Biochemist: What is the target, and where does the binder sit on it?

Structural biologist: It is a GNAT family acetyltransferase from Vibrio. The site is a partly acidic helical stretch, with neighbouring loops and strands. All structures and binding outcomes here are computed rather than measured, so they may be mistaken.

Biochemist: The target sequence is: MTMEWLPAEDKHFARVLTRTNMTPYYDKYGIHWDDEMFDESWLHFDNFEIYNSGQRVGIVRFSHDDNAVYLRDLQIDAHHQNKGAGAATIHFAKQYCQQAAKSELRLRVFSDNPAKALYERLGFVTVGTDDSLIRMATPV

The starting antibody Fv, numbered sequentially along each chain, is: VH: QVKLQQSGAEFVKAGASVKLSCKTSGYSFTNYGMHWVKQSPGQGLEWIGEIDPGDGKTNYNQKFKGKATLTVDKSSSTAYMHLNSLTSEDSAVYYCTSVKFNYSSWGQGTTVTVSS VL: DIELTQSPLSLPVSLGDQASISCTSSQSPDDGDSFSFLHWYLQKPGQSPKLLIYTVSNLASGVPDRFSGSGSGTDFTLKISRVEAADLGIYFCSQLAPRSLTFGGGTKLEIK

Predicted complex (target, then binder):
């Protein structure tokens, strides 16, 4: 198993994957998905495509401020989920954080998203809540 | 490693049109928005507009709507700006630039000189 | 529409002086749903602008630590602790925002 994280080239793949994975949560919590906002963030964030043994399996996207790197998006295609790509990508995110010279990695996750448990196992702790979203962070 | 190489200087008569180019290398062309900026002599920087190279969607500064048209050619990783109906007020240096929250790279600029 | 106001427009200095340049935004940069970011550029004579500081306070690669950026809300400052000849030129603040890129009017750092 060979994991690679390469600068992204395919906004359409990323938008469709993110909408597909997140629509159940958006519908449940009454949040409207906005293709235009995704497209605008694409131009601003640092976007990567995730490959496993040459096969594209997902995306991971970042920004940072003075203090922390923000994991803005982590999406794995449904056919490739539960095969370790998510965990490997969090390790990549920690390396990204170190390369950006930031001591903390932050994210937001819906409270009922199974990924929350993965983040806890990988060292993230809850640092706050906003309605249905949980803010999590880990030192790096 | 990232390079934005702009086309050469233009010397044209009023009323003409020009098409400027900005060839990129060293990064994923469709992962960055491409912006165009005007700098008139003795003046600051004016944003003309942006183009998303992935789908060709544009956003323009209202001042430049009708004056500038932005396009891209993904196969050559090249952005273009067409300026029409040139007047002496269009004489300036024009830059292309790729900008993100943590990054910016600029072309070397293309001087456009419009004579009557 | 975002407007950036820089002050001063001209800043005469002697080499070795401290320098301070301010930038005020009509719309606060914010990492929420707006995805807006404030940058600083230096344009030396005859050159294109080069990124100096990104997202308020982060030095771009290769930028010496005598440069610093700070600010919050709508008010931002770039400082040079000891001006060198290589620092002369025009400084621009800039705000990258959804569907727009705004520049301040510029501050010319020049020898007295």
């Amino acid at each position: 198993m060979t994991m690679e994280w390469l600068p992204a080239e395919d906004k359409h793949f990323a938008r469709v994957l993110t909408r597909t994975n997140m629509t159940p949560y958006y519908d449940k919590y009454g949040i409207h998905w906005d293709d235009e906002m995704f497209d605008e963030s694409w131009l601003h964030f640092d976007n990567f495509e995730i490959y496993n043994s040459g096969q594209r399996v997902g995306i991971v996207r970042f920004s940072h401020d003075d203090n922390a790197v923000y994991l803005r998006d982590l999406q794995i295609d449904a056919h490739h989920q539960n095969k370790g790509a998510g965990a490997a990508t969090i390790h990549f995110a920690k390396q990204y954080c170190q390369q950006a010279a930031k001591s903390e990695l932050r994210l937001r996750v819906f409270s009922d998203n199974p990924a929350k448990a993965l983040y806890e196992r990988l060292g993230f702790v809850t640092v706050g809540t906003d309605d249905s979203l949980i803010r999590m962070a880990t030192p790096v | 490693q990232v390079k934005l190489q702009q086309s050469g200087a233009e010397f044209v008569k009023a009323g003409a049109s020009v098409k400027l180019s900005c060839k990129t290398s060293g990064y994923s062309f469709t992962n960055y928005g491409m912006h165009w900026v005007k700098q008139s002599p003795g003046q600051g920087l004016e944003w003309i507009g942006e183009i998303d190279p992935g789908d060709g969607k544009t956003n323009y500064n209202q001042k430049f709507k009708g004056k500038a048209t932005l396009t891209v050619d993904k196969s050559s990783s090249t952005a273009y700006m067409h300026l029409n109906s040139l007047t002496s007020e269009d004489s300036a240096v024009y830059y292309c630039t790729s900008v993100k929250f943590n990054y910016s790279s600029w072309g070397q600029g293309t001087t456009v000189t419009v004579s009557s | 529409d975002i407007e950036l106001t820089q002050s001063p427009l001209s800043l005469p200095v002697s080499l070795g002086d401290q320098a301070s340049i301010s930038c005020t935004s009509s719309q606060s940069p914010d990492d929420g749903d707006s995805f807006s970011f404030l940058h600083w550029y230096l344009q030396k004579p005859g050159q294109s602008p080069k990124l100096l500081i990104y997202t308020v306070s982060n030095l771009a690669s290769g930028v010496p630590d005598r440069f610093s950026g700070s600010g919050s809300g709508t008010d931002f400052t770039l400082k040079i602790s000891r001006v060198e000849a290589a620092d002369l030129g025009i400084y621009f603040c800039s705000q990258l925002a959804p569907r727009s890129l705004t520049f301040g009017g510029g501050t010319k750092l020049e020898i007295k």

What happens with heavy Asn102→Leu, in CDR-H3?

Structural biologist: It is a large predicted loss. Asn102 only brushes the target's His64 and Tyr96, yet the mutant cannot be placed reliably. Such faint contacts do not explain the effect. The starting design remains the current lead.

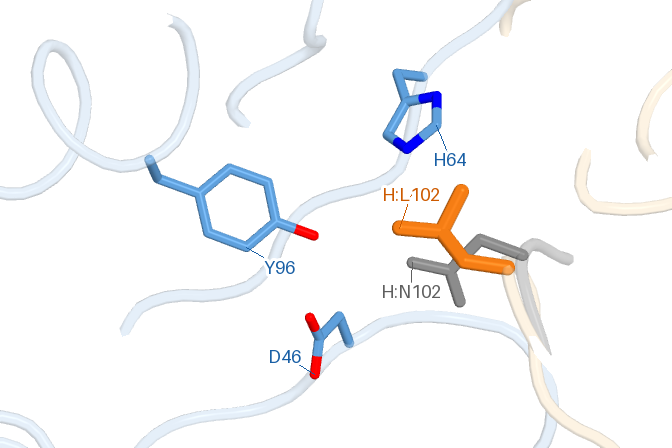
Heavy Asn102→Leu, overlaid on the earlier pose near target Asp46, His64 and Tyr96, with the old side chain gray, the new one orange and the target blue. Only one of the repeated predictions is pictured each time, with dashes for its possible hydrogen bonds; a bond that most other predictions lack is treated as absent in the text.

Biochemist: And heavy Val99→Ile, in the same loop?

Structural biologist: That is predicted to be tolerated, with no real change. Either side chain just grazes target Leu43, so the extra carbon has little to touch. Light Phe35 loses a backbone hydrogen bond to target His44, apparently at little cost. Valine stays.

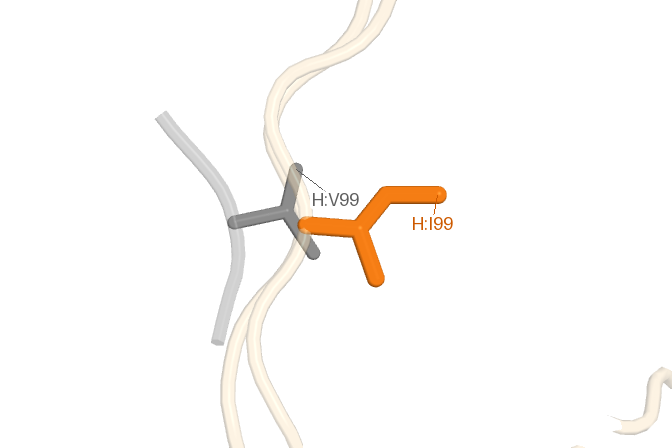
Heavy Val99→Ile, with no target residue close enough to be drawn.

Biochemist: What about heavy Gly33→Ala/light Arg99→Phe, in CDR-H1 and CDR-L3?

Structural biologist: The pair is predicted to strengthen binding and becomes the current lead. Ala33 rests against target Leu43, which glycine hardly reached. Light Arg99 formed salt bridges with target Glu36 and Glu40. Phenylalanine instead lies across both and Met37, with a backbone hydrogen bond to Glu40. Heavy His35 also gains a hydrogen bond to target His44. Better nonpolar packing may outweigh the lost salt bridges, but this mutant cannot apportion the credit.

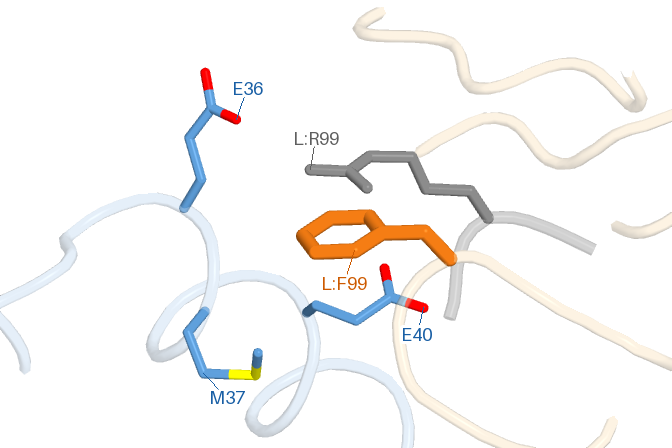
Light Arg99→Phe beside target Glu36, Met37 and Glu40.

Biochemist: How does light Phe99→Gly fare?

Structural biologist: It is far less likely to bind, by the model, and has no dependable pose. Glycine removes the ring covering target Glu36, Met37 and Glu40, and may also loosen the loop. Phenylalanine stays.

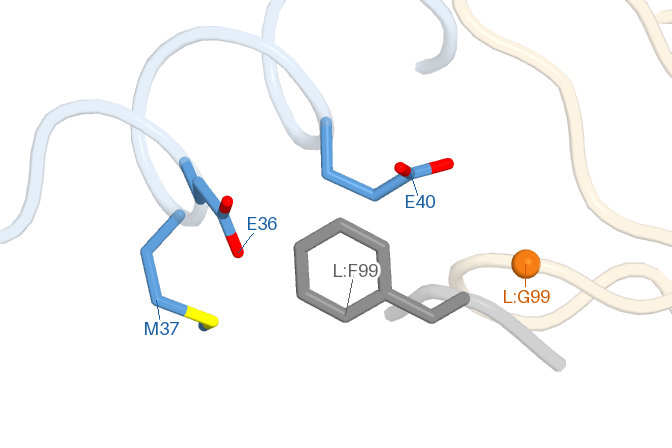
Light Phe99→Gly beside target Glu36, Met37 and Glu40.

Biochemist: Take heavy Val99→Ile/light Phe35→Leu, the latter in CDR-L1.

Structural biologist: Together they are predicted to weaken binding, so neither is kept. Heavy Ile99 again only skims target Leu43. Light Phe35 lay against target Glu40, Ser41, His44 and Phe45. Leucine keeps Ser41 and Phe45 and reaches Met37, but lets go of Glu40 and His44. Since isoleucine alone was neutral in the starting design, the missing ring is the likelier cause.

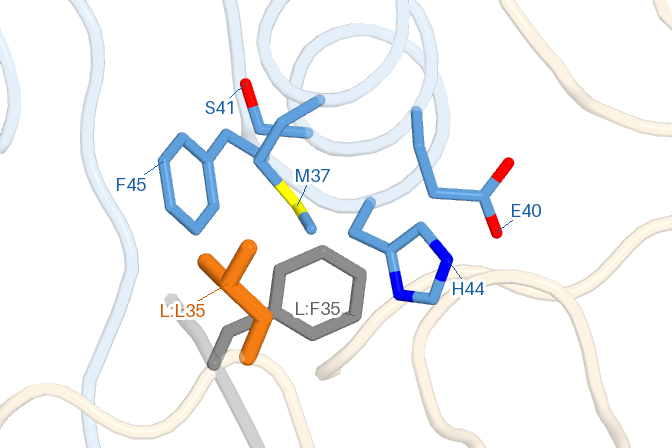
Light Phe35→Leu among target Met37, Glu40, Ser41, His44 and Phe45.

Biochemist: What comes of heavy Asp52→Trp/heavy Phe101→Ser, in CDR-H2 and CDR-H3?

Structural biologist: The combination is predicted to be severely damaging and is dropped. In the current lead, Asp52 forms a salt bridge with target Lys11 and touches Leu43. Phe101 makes a backbone hydrogen bond with target His44 and contacts Phe45, Asp46, Ser63 and His64. The mutant has no trustworthy pose, and either replacement could be responsible.

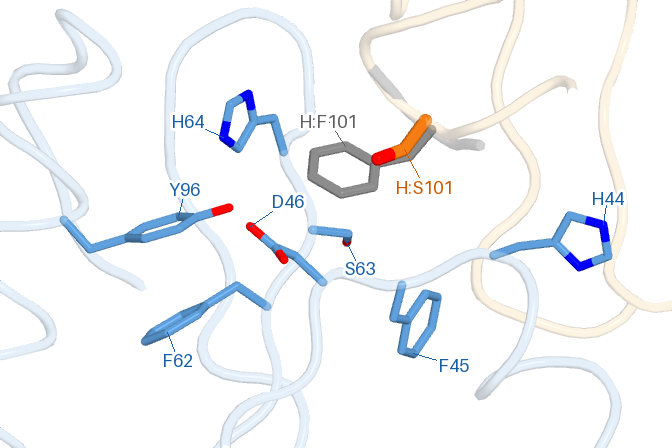
Heavy Phe101→Ser, overlaid on the earlier pose near target His44, Phe45, Asp46, Ser63 and His64.

Biochemist: And light Phe35→Tyr/light Ser100→Asn, in CDR-L1 and CDR-L3?

Structural biologist: These are predicted to be tolerated, about level with the current lead, which stands. Tyrosine keeps a ring against target Ser41, His44 and Phe45, and adds hydrogen bonds to His44 and the Ser41 backbone. The Glu40 contact and heavy His35's bond to His44 disappear, perhaps offsetting that. Light Ser100 scarcely met target Glu40, and asparagine makes no lasting contact.

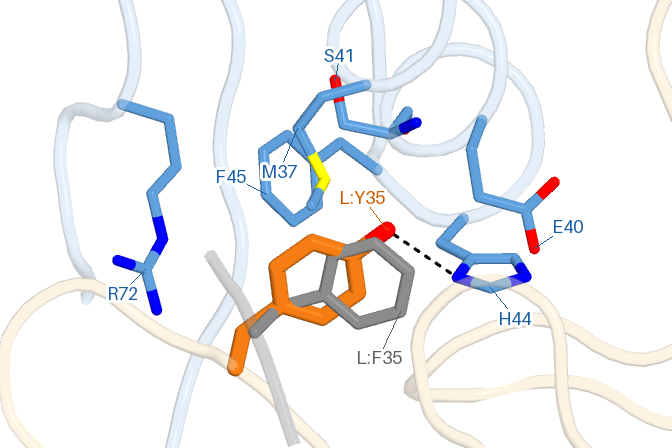
Light Phe35→Tyr near target Glu40, Ser41, His44 and Phe45.

Biochemist: What does heavy Lys100→Met/light Phe99→Gln do, in CDR-H3 and CDR-L3?

Structural biologist: It brings a large predicted loss, with no settled pose, and is not kept. Lys100 lies along target His44 and hydrogen-bonds to the Phe45 backbone, which methionine's side chain cannot do. Glutamine removes the ring over target Glu36, Met37 and Glu40. Either or both could matter.

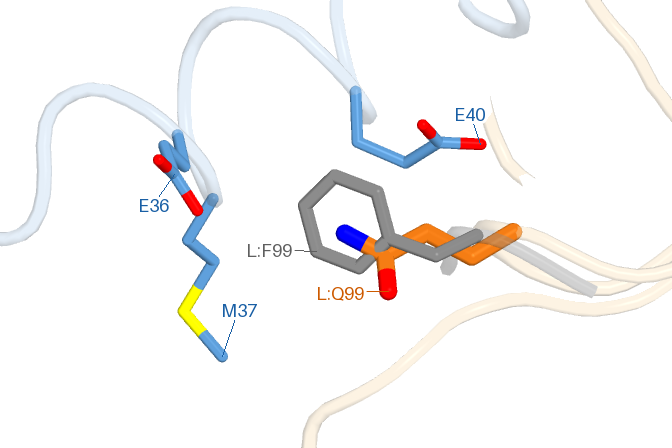
Light Phe99→Gln beside target Glu36, Met37 and Glu40.

Biochemist: How about heavy Phe101→Ser alone?

Structural biologist: This mutant is more likely to bind, by the model, and becomes the current lead. Serine gives up the ring's broad contacts and the backbone bond with target His44, but nestles against His64 and hydrogen-bonds to its backbone. Heavy Asn102 now touches and hydrogen-bonds to His64 too, so a smaller residue may let the loop settle there. This also points to Trp52 as the problem in the earlier pair, plausibly through its bulk and the lost Lys11 salt bridge.

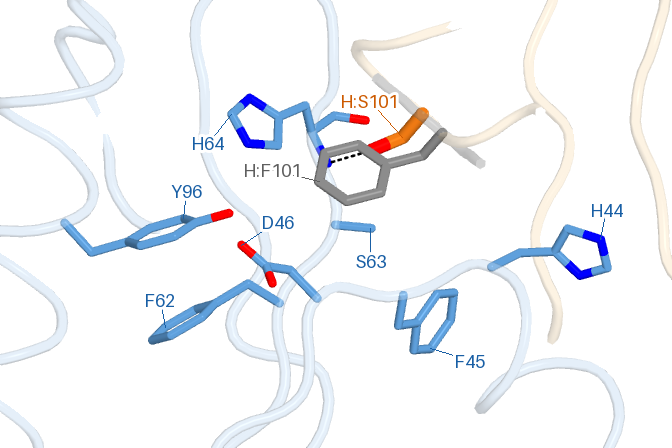
Heavy Phe101→Ser near target His44, Phe45, Asp46, Ser63 and His64.

Biochemist: And heavy Tyr32→Leu, in CDR-H1?

Structural biologist: It is predicted to be advantageous and is carried forward in the current lead. Both side chains only graze target Leu43. Heavy Glu50 gains contact with Leu43, while heavy Ala33 loses one with target His44. The contacts offer no clear explanation, and the effect may be indirect.

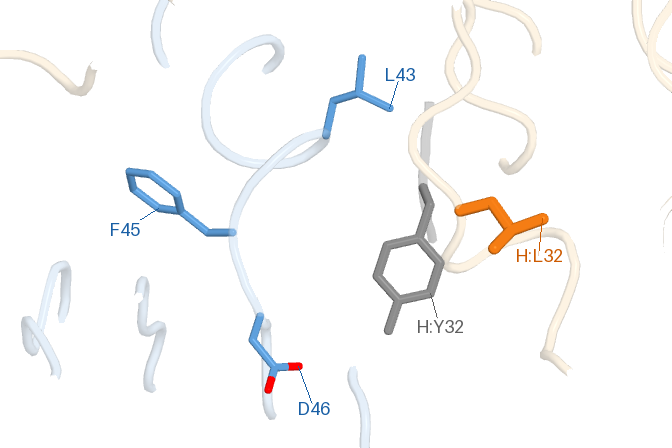
Heavy Tyr32→Leu near target Leu43, Phe45 and Asp46.

Biochemist: What happens with light Phe35→Thr?

Structural biologist: Binding is predicted to weaken sharply. Where the ring spanned target Glu40, Ser41, His44 and Phe45, threonine merely brushes His44. It seems too small to cover this surface, and phenylalanine stays.

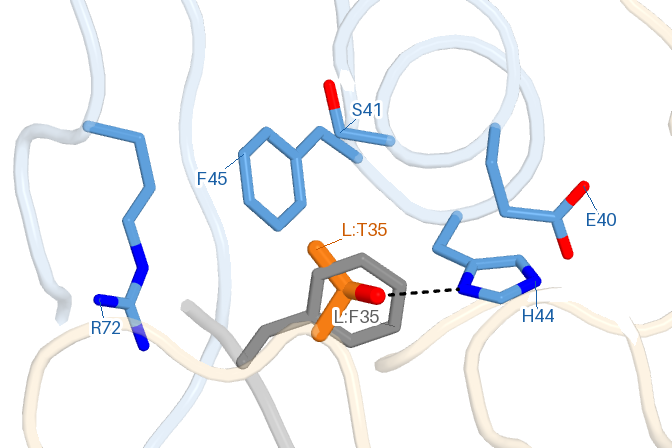
Light Phe35→Thr near target Glu40, Ser41, His44 and Phe45.

Biochemist: And light Asn58→Phe, in CDR-L2?

Structural biologist: The predicted loss is large, so asparagine is retained. It hydrogen-bonds to target Lys102 and the backbone of Asp65 and Asp66. Phenylalanine touches Asp66 and Lys102 but makes none of those bonds, and light Tyr54 in the framework loses its own bond to Lys102. These loops appear to need a polar partner.

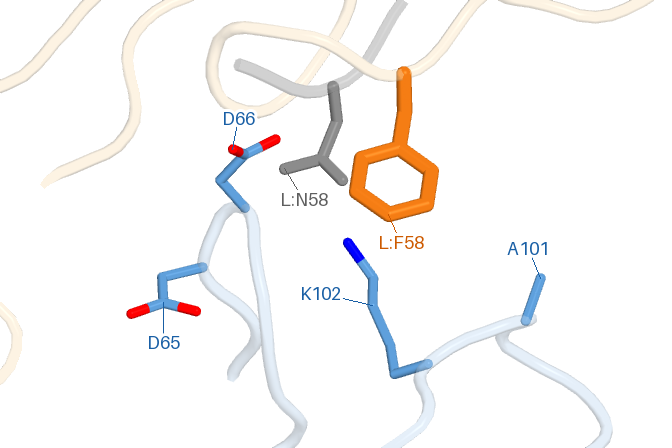
Light Asn58→Phe near target Asp65, Asp66 and Lys102.

Biochemist: What about light Phe99→Arg, restoring the starting residue?

Structural biologist: That is predicted to be highly damaging and is not adopted. Arginine regains the salt bridge with target Glu36 and keeps the Glu40 contacts, but no longer covers Met37. Heavy His35 also loses its bond to target His44. This single replacement supports the value of the ring itself, perhaps because an exposed salt bridge, competing with water, is worth less than burying the methionine.

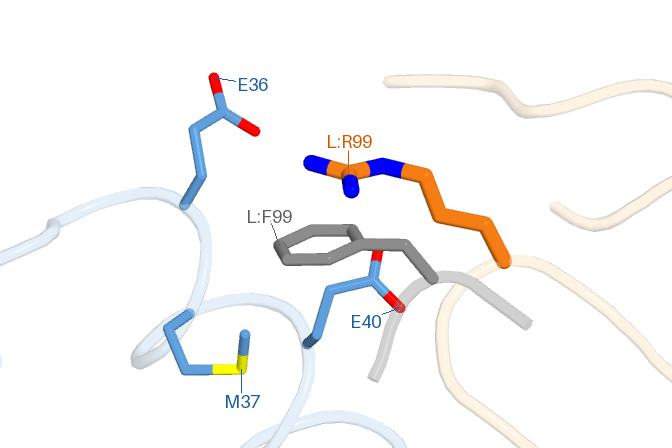
Light Phe99→Arg beside target Glu36, Met37 and Glu40.

Biochemist: How does light Phe35→Glu compare?

Structural biologist: By the model, it is much less likely to bind. Of the ring's target partners, glutamate keeps only Phe45, losing Glu40, Ser41 and His44. A negative charge near Glu40 may add to the cost. The current lead is unchanged.

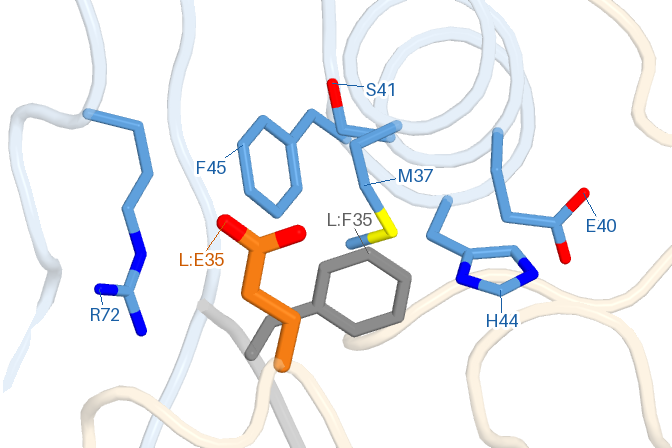
Light Phe35→Glu near target Glu40, Ser41, His44 and Phe45.

Biochemist: And light Pro98→Lys, in CDR-L3?

Structural biologist: A large loss is predicted, so proline stays. Both residues touch target Met37, and lysine finds no salt bridge despite the nearby acids. Elsewhere, heavy His35 loses its bond to target His44, and heavy Asp55 comes close to the like-charged target Asp39. Proline may be holding the loop in shape, though the contacts do not establish that.

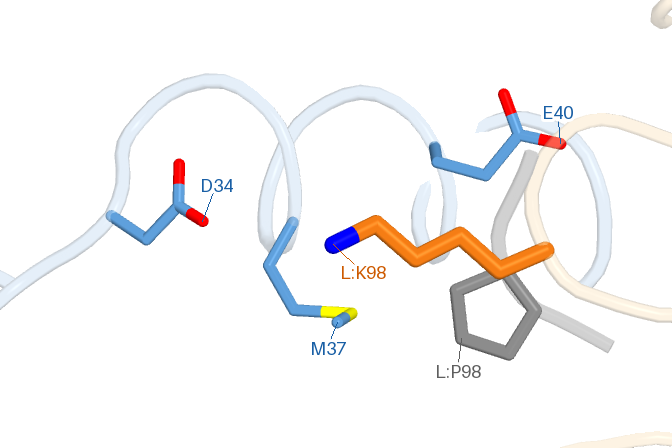
Light Pro98→Lys near target Asp34, Met37 and Glu40.

Biochemist: What does heavy Ala33→Val do?

Structural biologist: It is predicted to weaken binding, and alanine is kept. Valine retains the contact with target Leu43 and adds His44, while heavy Asn59 gains a hydrogen bond to target Glu40. Those gains do not explain a loss, though the branched side chain may crowd the site.

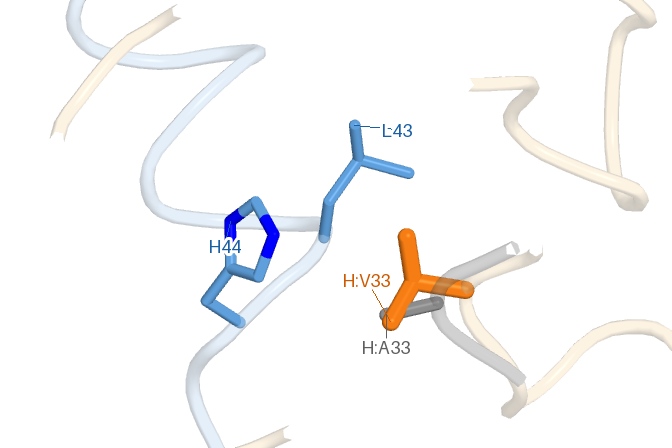
Heavy Ala33→Val beside target Leu43 and His44.

Biochemist: Which design comes out best overall?

Structural biologist: The one carrying heavy Tyr32→Leu/heavy Gly33→Ala/heavy Phe101→Ser/light Arg99→Phe. Its interface is confidently modelled, and it is a large predicted gain over the start.

Its sequence is: VH: QVKLQQSGAEFVKAGASVKLSCKTSGYSFTNLAMHWVKQSPGQGLEWIGEIDPGDGKTNYNQKFKGKATLTVDKSSSTAYMHLNSLTSEDSAVYYCTSVKSNYSSWGQGTTVTVSS VL: DIELTQSPLSLPVSLGDQASISCTSSQSPDDGDSFSFLHWYLQKPGQSPKLLIYTVSNLASGVPDRFSGSGSGTDFTLKISRVEAADLGIYFCSQLAPFSLTFGGGTKLEIK

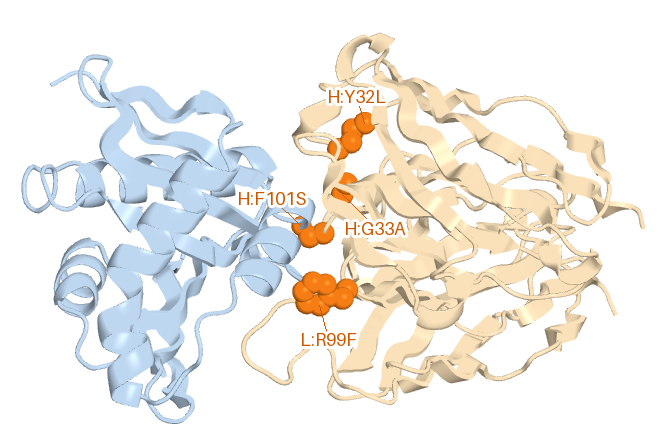
The whole final complex, with the target pale blue, the binder pale orange and side chains that differ from the start as orange spheres.

Biochemist: So what does this target want from a binder?

Structural biologist: The predictions favor aromatic rings against its acidic helix: phenylalanine at light 99, over target Glu36, Met37 and Glu40, and phenylalanine or perhaps tyrosine at light 35, over Ser41, His44 and Phe45. They also favor proline at light 98, alanine rather than valine at heavy 33 beside target Leu43, and leucine at heavy 32.

Around that core, they favor polar side chains: heavy Ser101 and Asn102 at target His64, and light Asn58 at the Asp65, Asp66 and Lys102 loops. Heavy Asp52 and Asp55 pair with target Lys11, heavy Lys57 pairs with Glu36 and Asp39, and heavy His35 and Lys100 hold His44, though none of these is tested alone.

By the model, avoid trading either ring for a small or charged residue, putting hydrophobic side chains at light 58 or heavy 102, and probably placing tryptophan at heavy 52. Do not assume that an acidic surface calls for positive charge: lysine at light 98 and arginine at light 99 are both large predicted losses.